Q: A tryptophan in a surface loop marks this site on a muconolactone Delta-isomerase family protein from Rhodococcus opacus. What binds there in the model?

A: A nanobody. Every structure here is computed, and each outcome comes from comparing predicted interfaces, not from measurement.

Q: Here is the target: MKEFLVEMRTAVPESVDPAVRSRLGDDKSAAIARLTEEGKVTRLRRTSDDNKPYTIGFWTANDQVEFRQLIEQLPMYPWMRITMRPLTSHRFDPSRMS

And the starting nanobody: QVQLQESGGGLVQAGGSLRLSCAASGSTVKLDVVTWYRQAPGKQREWVATMLRNGYRIYASSVEGRFTLSRDNAKNTVYLQMNSLKPEDTAVYYCNLMIGDTDYWGQGTQVTVSS

Co-folded model of the target and the binder:
Amino acid sequence: MKEFLVEMRTAVPESVDPAVRSRLGDDKSAAIARLTEEGKVTRLRRTSDDNKPYTIGFWTANDQVEFRQLIEQLPMYPWMRITMRPLTSHRFDPSRMS
Amino acid sequence: QVQLQESGGGLVQAGGSLRLSCAASGSTVKLDVVTWYRQAPGKQREWVATMLRNGYRIYASSVEGRFTLSRDNAKNTVYLQMNSLKPEDTAVYYCNLMIGDTDYWGQGTQVTVSS
């Protein structure tokens, strides 16, 4: 299993009406919950650039191919800009010192 | 490269039906993420419907219940079945295929619904 640092910026088109936006949000929440239960998403945080919020997360997958398959299932995927960086263990990671 | 060709547009009376096709060709192609948009003269492009690899489908409220997405992976073709057409559905319809971070677009097919 490999770990990835992931940034996700989502911009759903203005033509998507409020009811559909709400459904997309609910479906996204359900998809993330399933991925979290499967151990594919381990941490999600909000941050911002120039007052434009976006999501940073830690994801696990066997490789980048599997990672791409996971994000392609997200309901808002067509309107997401995603960057990822593969991570490796750090000798001084506090979580390893137990 | 991937190329997309829309077809199936035309002139139809209100209440009628059309089936649009979006055929993909080129290198190894999979119909993983397909979105339809439409643009009427003088209007902004409008999202119509999206289908994901896992079969998740979602439609604009204005077309839900009337339009249905389907696909034929053997032919690398996605279909938009449009029923109960209204004059307000008149537009050029564009198919988008998203592979990774790259969007591929067709040239569009005209749909005209007369009252």
């Amino acid at each position: 299993m490999k770990e990835f640092l992931v940034e996700m910026r989502t911009a759903v088109p203005e033509s998507v009406d409020p009811a559909v936006r709400s459904r997309l949000g609910d479906d996204k929440s359900a998809a993330i919950a399933r991925l979290t239960e499967e151990g594919k998403v381990t941490r999600l945080r909000r941050t911002s650039d120039d007052n434009k919020p976006y999501t940073i997360g830690f994801w696990t997958a066997n490789d980048q191919v599997e990672f791409r398959q996971l994000i392609e299932q997200l309901p808002m995927y067509p309107w997401m800009r995603i960057t990822m960086r593969p991570l490796t263990s750090h000798r001084f990671d506090p979580s390893r010192m137990s | 490269q991937v190329q997309l060709q829309e077809s199936g547009g035309g002139l139809v009376q209100a209440g009628g039906s059309l089936r649009l096709s979006c055929a993909a060709s080129g290198s190894t192609v999979k119909l993983d993420v397909v979105t339809w948009y439409r643009q009427a003269p003088g209007k902004q492009r409008e999202w119509v419907a999206t289908m994901l690899r896992n079969g998740y489908r979602i439609y604009a409220s204005s077309v839900e219940g009337r339009f249905t997405l389907s696909r034929d992976n053997a032919k690398n073709t996605v279909y938009l079945q449009m029923n109960s057409l209204k004059p307000e559905d008149t537009a050029v319809y564009y198919c988008n295929l998203m592979i990774g971070d790259t969007d591929y677009w067709g040239q569009g097919t005209q749909v005209t619904v007369s009252s």

How are residues numbered?

A: Sequentially along each chain, without an antibody scheme. Mutated residues are the binder's, and the partners they touch are the target's. Each step is compared with the baseline, the best design so far.

Q: What comes of D32→T in CDR1, where the aspartate sits near the target's E72?

A: A predicted gain, and it becomes the baseline. Threonine only grazes E72, so the benefit probably comes from separating two negative charges.

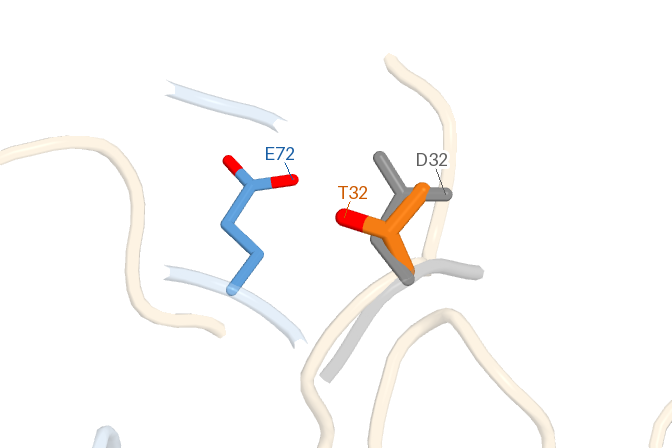
D32→T beside E72, with the old side chain gray, the new one orange and the target blue. Only one of the repeated predictions is pictured each time, with dashes for its possible hydrogen bonds; only those that persist from model to model count as bonds in the text.

Q: In CDR2, L52 rests against Q73, L74, P75 and P78. What about L52→I?

A: That brings a predicted loss. Isoleucine keeps only Q73 and P78, perhaps because branching nearer the backbone fits this stretch less well.

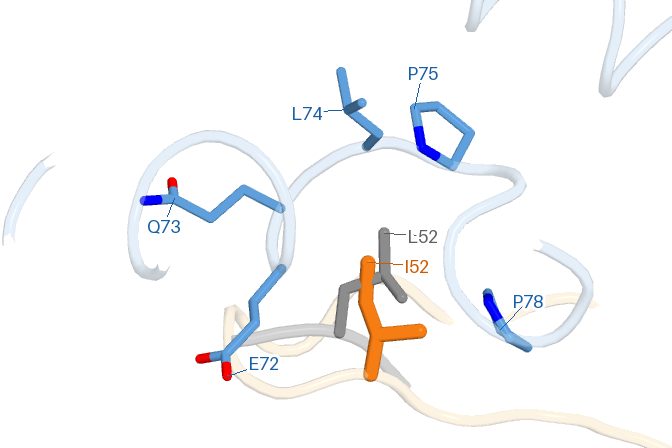
L52→I with target residues E72 to P75 and P78.

Q: Y56, also in CDR2, hydrogen-bonds to D27 and lies against it and P75. And Y56→F?

A: The predicted loss is large. Without its hydroxyl, the ring hardly reaches D27, and the binder's I58 leaves V20 and R23. That hydrogen bond likely anchors this edge of the interface.

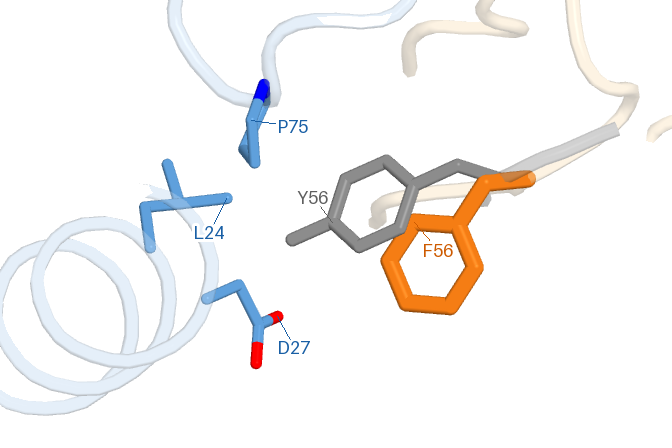
Y56→F with the target's L24, D27 and P75.

Q: M98 in CDR3 covers Y77 and P78. How does M98→K fare?

A: It gives a predicted gain and is kept. Lysine preserves that packing and adds a hydrogen bond to the M80 backbone, which apparently outweighs having the positive R81 nearby.

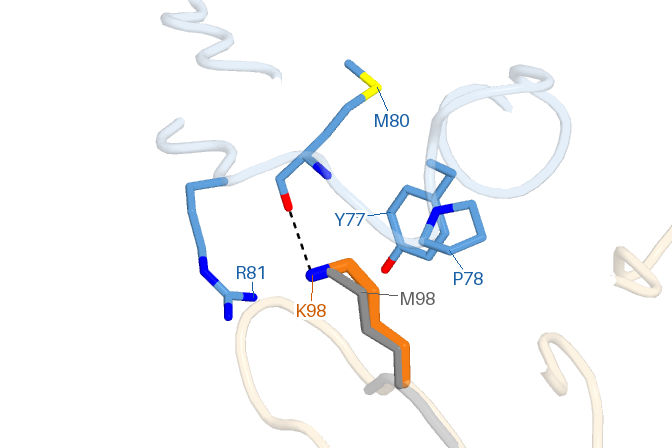
M98→K with the target's Y77, P78, M80 and R81.

Q: Now Y56→V, I58→Y, G100→F and D101→N. Y56 holds D27, I58 touches V20, R23 and L24, G100 bonds through its backbone to Y77, and D101 meets R81 and the I82 backbone.

A: Together they make a predicted gain, and all four enter the baseline. V56 has no lasting contact, but Y58 takes over the D27 hydrogen bond and lies along R23, L24 and P75. F100 adds packing on F67, R68 and I71, while N101 keeps the I82 bond. Relocating the tyrosine plausibly makes Y56 dispensable, though no single mutation can be credited.

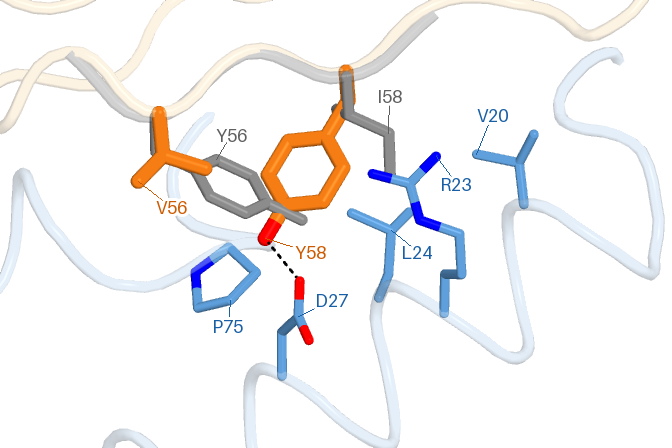
I58→Y and Y56→V with the target's V20, R23, L24, D27 and P75.

Q: Next come R53→K, N54→D, R57→H and F100→M. R53 forms a salt bridge with E72, N54 touches Q73, R57 brushes R23, and F100 sits on F67, R68 and I71.

A: The prediction is essentially unchanged, so the baseline stays. The salt bridge and the N54 contact go, while M100 reaches R68, I71 and I82. Either the lost contacts matter little or the changes offset each other.

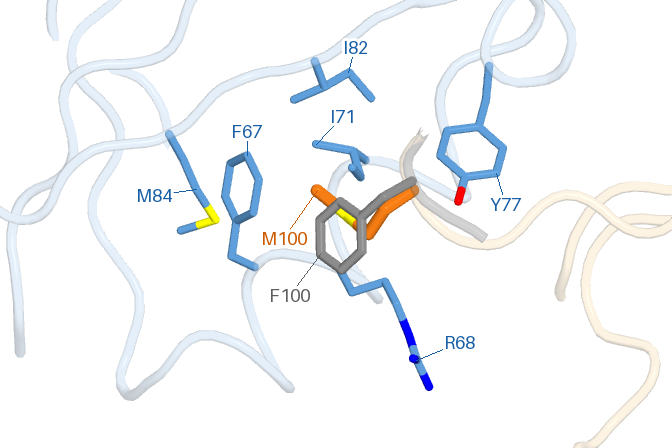
F100→M with target residues including F67, R68, I71 and I82.

Q: What of T50→S, L52→A, Y58→F and N101→S? T50 skims P78 and W79, L52 contacts Q73 and L74, Y58 bonds to D27, and N101 to the I82 backbone.

A: A large predicted loss follows. Both hydrogen bonds vanish, and alanine scarcely touches the target. Trimming four side chains probably removes too much at once.

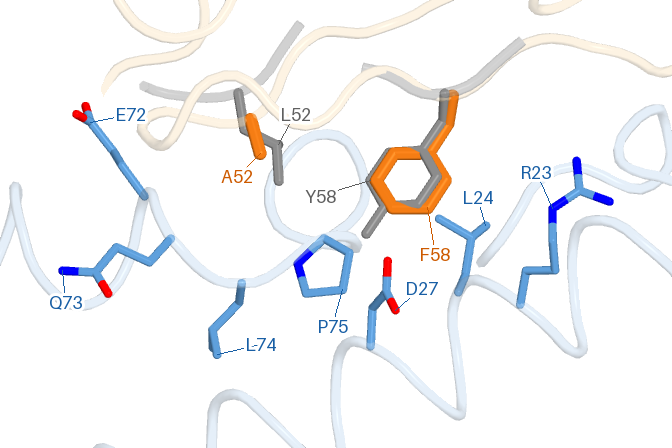
Y58→F and L52→A with target residues including D27, Q73 and L74.

Q: And Y58→R alone, replacing the ring that spans R23, L24, D27 and P75?

A: The result is a predicted loss. Arginine forms a salt bridge with D27 but packs only on L24. Pairing charges seems a poor substitute for tyrosine's broad fit.

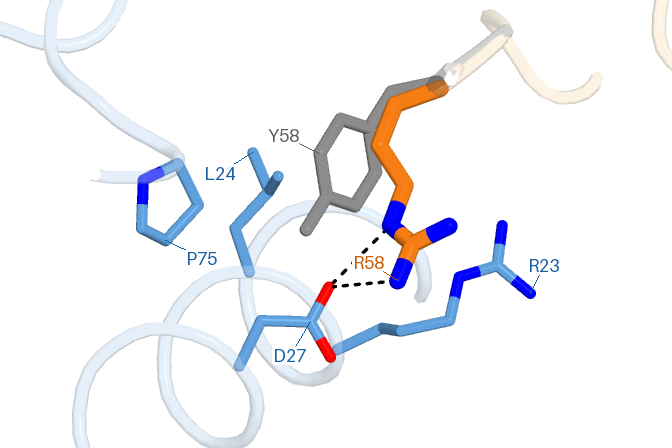
Y58→R with the target's R23, L24, D27 and P75.

Q: Consider R53→G, Y58→I, Y59→H and N101→R. R53 pairs with E72, Y58 with D27 and N101 with the I82 backbone, while Y59 grazes V20.

A: This set also shows a predicted loss. G53 retains just a backbone bond to E72, I58 touches only L24, and H59 makes no regular contact. R101 lies on R81 and T83 without the I82 bond. The missing polar links may be responsible.

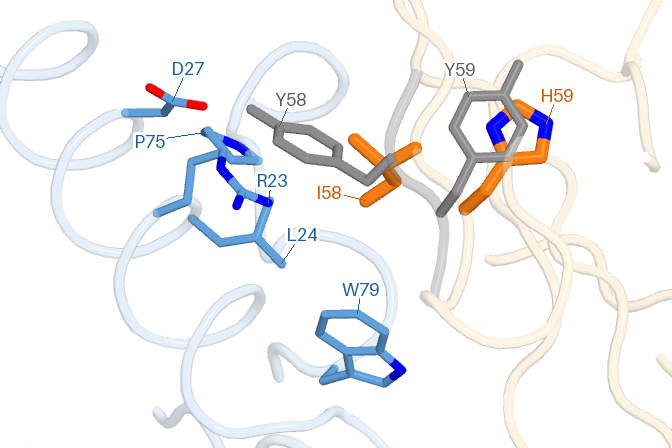
Y58→I and Y59→H with target residues including R23, L24 and D27.

Q: How about V33→P, R53→L, R57→L and F100→Y? V33 rests on E72 and Y77, R53 bridges to E72, R57 brushes R23, and F100 covers F67, R68 and I71.

A: They come out as a predicted loss. P33 keeps valine's partners and Y100 trades F67 for M84. The salt bridge and the binder's T32 hydrogen bond to E72 disappear, but both also went in an earlier neutral step, so the contacts leave the cause unclear.

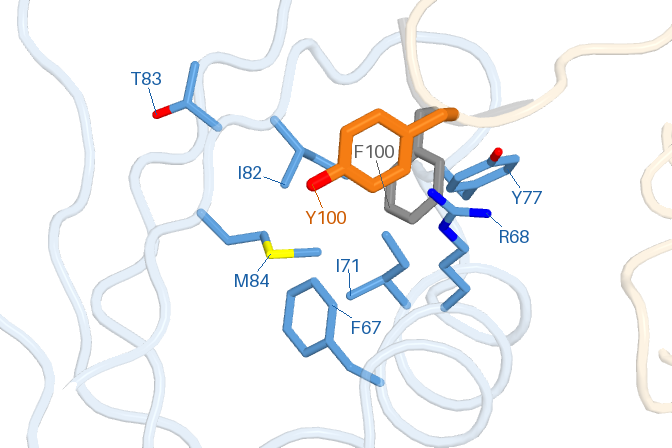
F100→Y with target residues including F67, R68, I71 and M84.

Q: Then V33→Y, R53→N, Y58→F and K98→I. V33 and R53 meet E72, Y58 bonds to D27, and K98 to Y77 and M80.

A: Here the predicted loss is large. I98 touches only R81, F58 loses D27, and the binder's framework shifts, with S61 dropping a bond to D17. Removing anchors on both sides probably lets the nanobody slip.

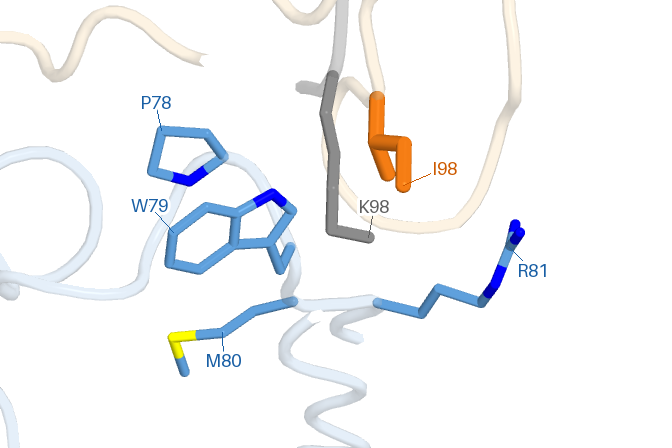
K98→I, with the old binder laid onto the new pose, beside target residues P78 to R81.

Q: What happens with V33→E, T50→I, L52→F and I99→H? V33 touches E72 and Y77, T50 skims P78 and W79, L52 meets Q73 and L74, and I99 leans on R68.

A: Another large predicted loss. E33 makes only faint contact, H99 leaves R68, I50 settles on P78, and F52 moves to L24, P75 and P78. An acid near E72 and extra bulk at 52 are plausible causes, though neither is isolated.

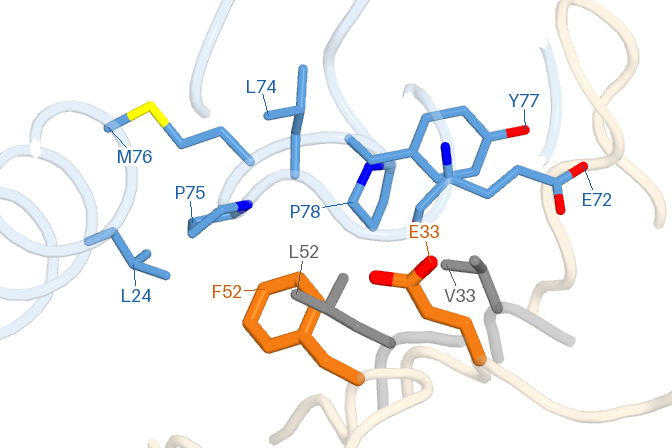
L52→F and V33→E with target residues including L24, E72, P75 and P78.

Q: Take L52→Q, Y58→I, K98→R and F100→G. L52 lies on Q73 and L74, Y58 holds D27, K98 bonds to Y77 and M80, and F100 covers F67, R68 and I71.

A: The combination yields a predicted loss. Q52 bonds to the P75 backbone, and R98 to those of Y77, P78 and M80. These bonds apparently cannot repay what goes with the two rings, including the D27 link.

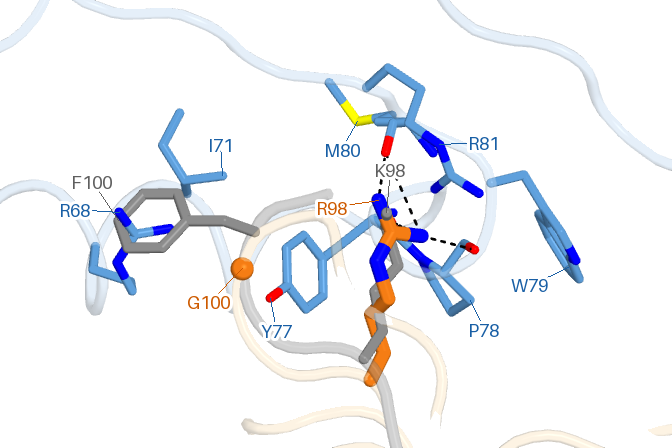
K98→R and F100→G with target residues including R68, I71, Y77 and M80.

Q: Does F100→L alone matter, given the ring's contacts with F67, R68 and I71?

A: No clear change is predicted, and F100 stays. Leucine loses that packing but keeps the backbone bond to Y77, suggesting that the ring contributes little.

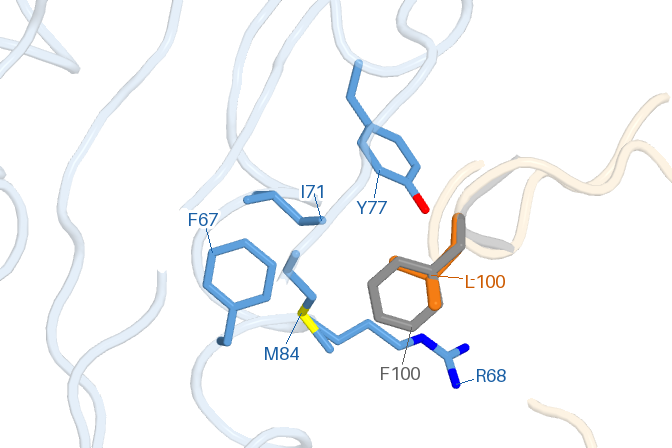
F100→L with the target's F67, R68, I71, Y77 and M84.

Q: And I99→Y, where isoleucine leans on R68?

A: It is predicted to be about level and is not kept. Tyrosine rests on R68 too, so the larger side chain seems to add little.

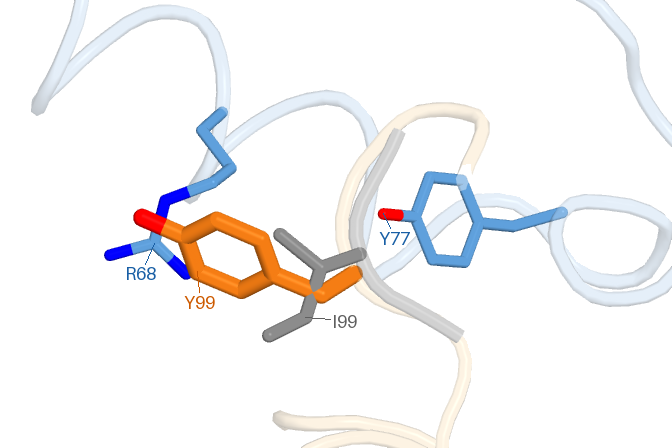
I99→Y with the target's R68 and Y77.

Q: What about L52→M, at the leucine touching Q73 and L74?

A: Neither a gain nor a loss is predicted, so leucine remains. Methionine contacts P75 instead, its flexible chain perhaps finding an equivalent fit.

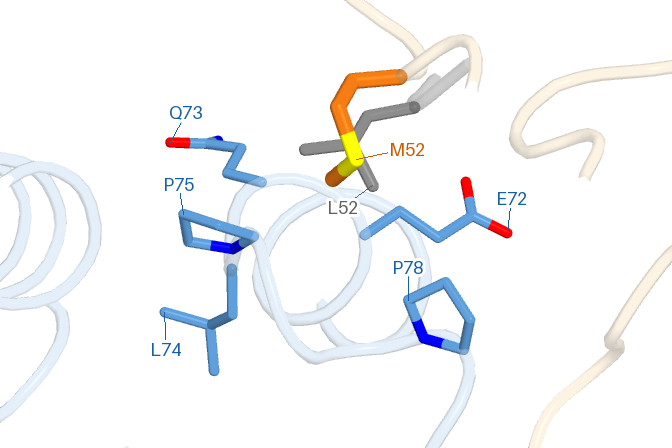
L52→M with target residues E72 to P75 and P78.

Q: Which design is best overall?

A: The one carrying D32→T, Y56→V, I58→Y, M98→K, G100→F and D101→N, a large predicted gain over the start with a confidently modelled interface.

Its sequence is: QVQLQESGGGLVQAGGSLRLSCAASGSTVKLTVVTWYRQAPGKQREWVATMLRNGVRYYASSVEGRFTLSRDNAKNTVYLQMNSLKPEDTAVYYCNLKIFNTDYWGQGTQVTVSS

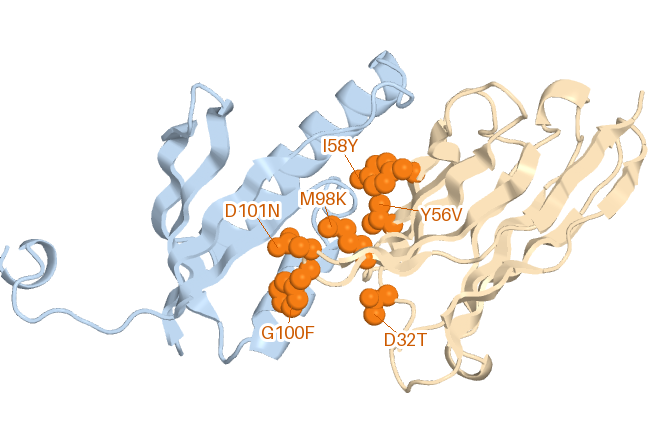
The final complex, with the target pale blue, the binder pale orange and the mutated side chains as orange spheres.

Q: So what does this target want from a binder?

A: The predictions favor a tyrosine that hydrogen-bonds to D27, from binder position 56 or 58, and a lysine at 98 that lies over Y77 and P78 and reaches the M80 backbone. They favor neutral threonine at 32 beside E72, and leucine or methionine at 52. Positions 99 and 100 tolerate some variety.

The final model also uses the binder's N101 against the I82 backbone, with framework residues Y37 and W47 on the target's W79 and S61 on D17, though none is tested alone. The predictions disfavor an acid near E72, isoleucine at 52, and giving up the tyrosine on D27, even for a salt bridge.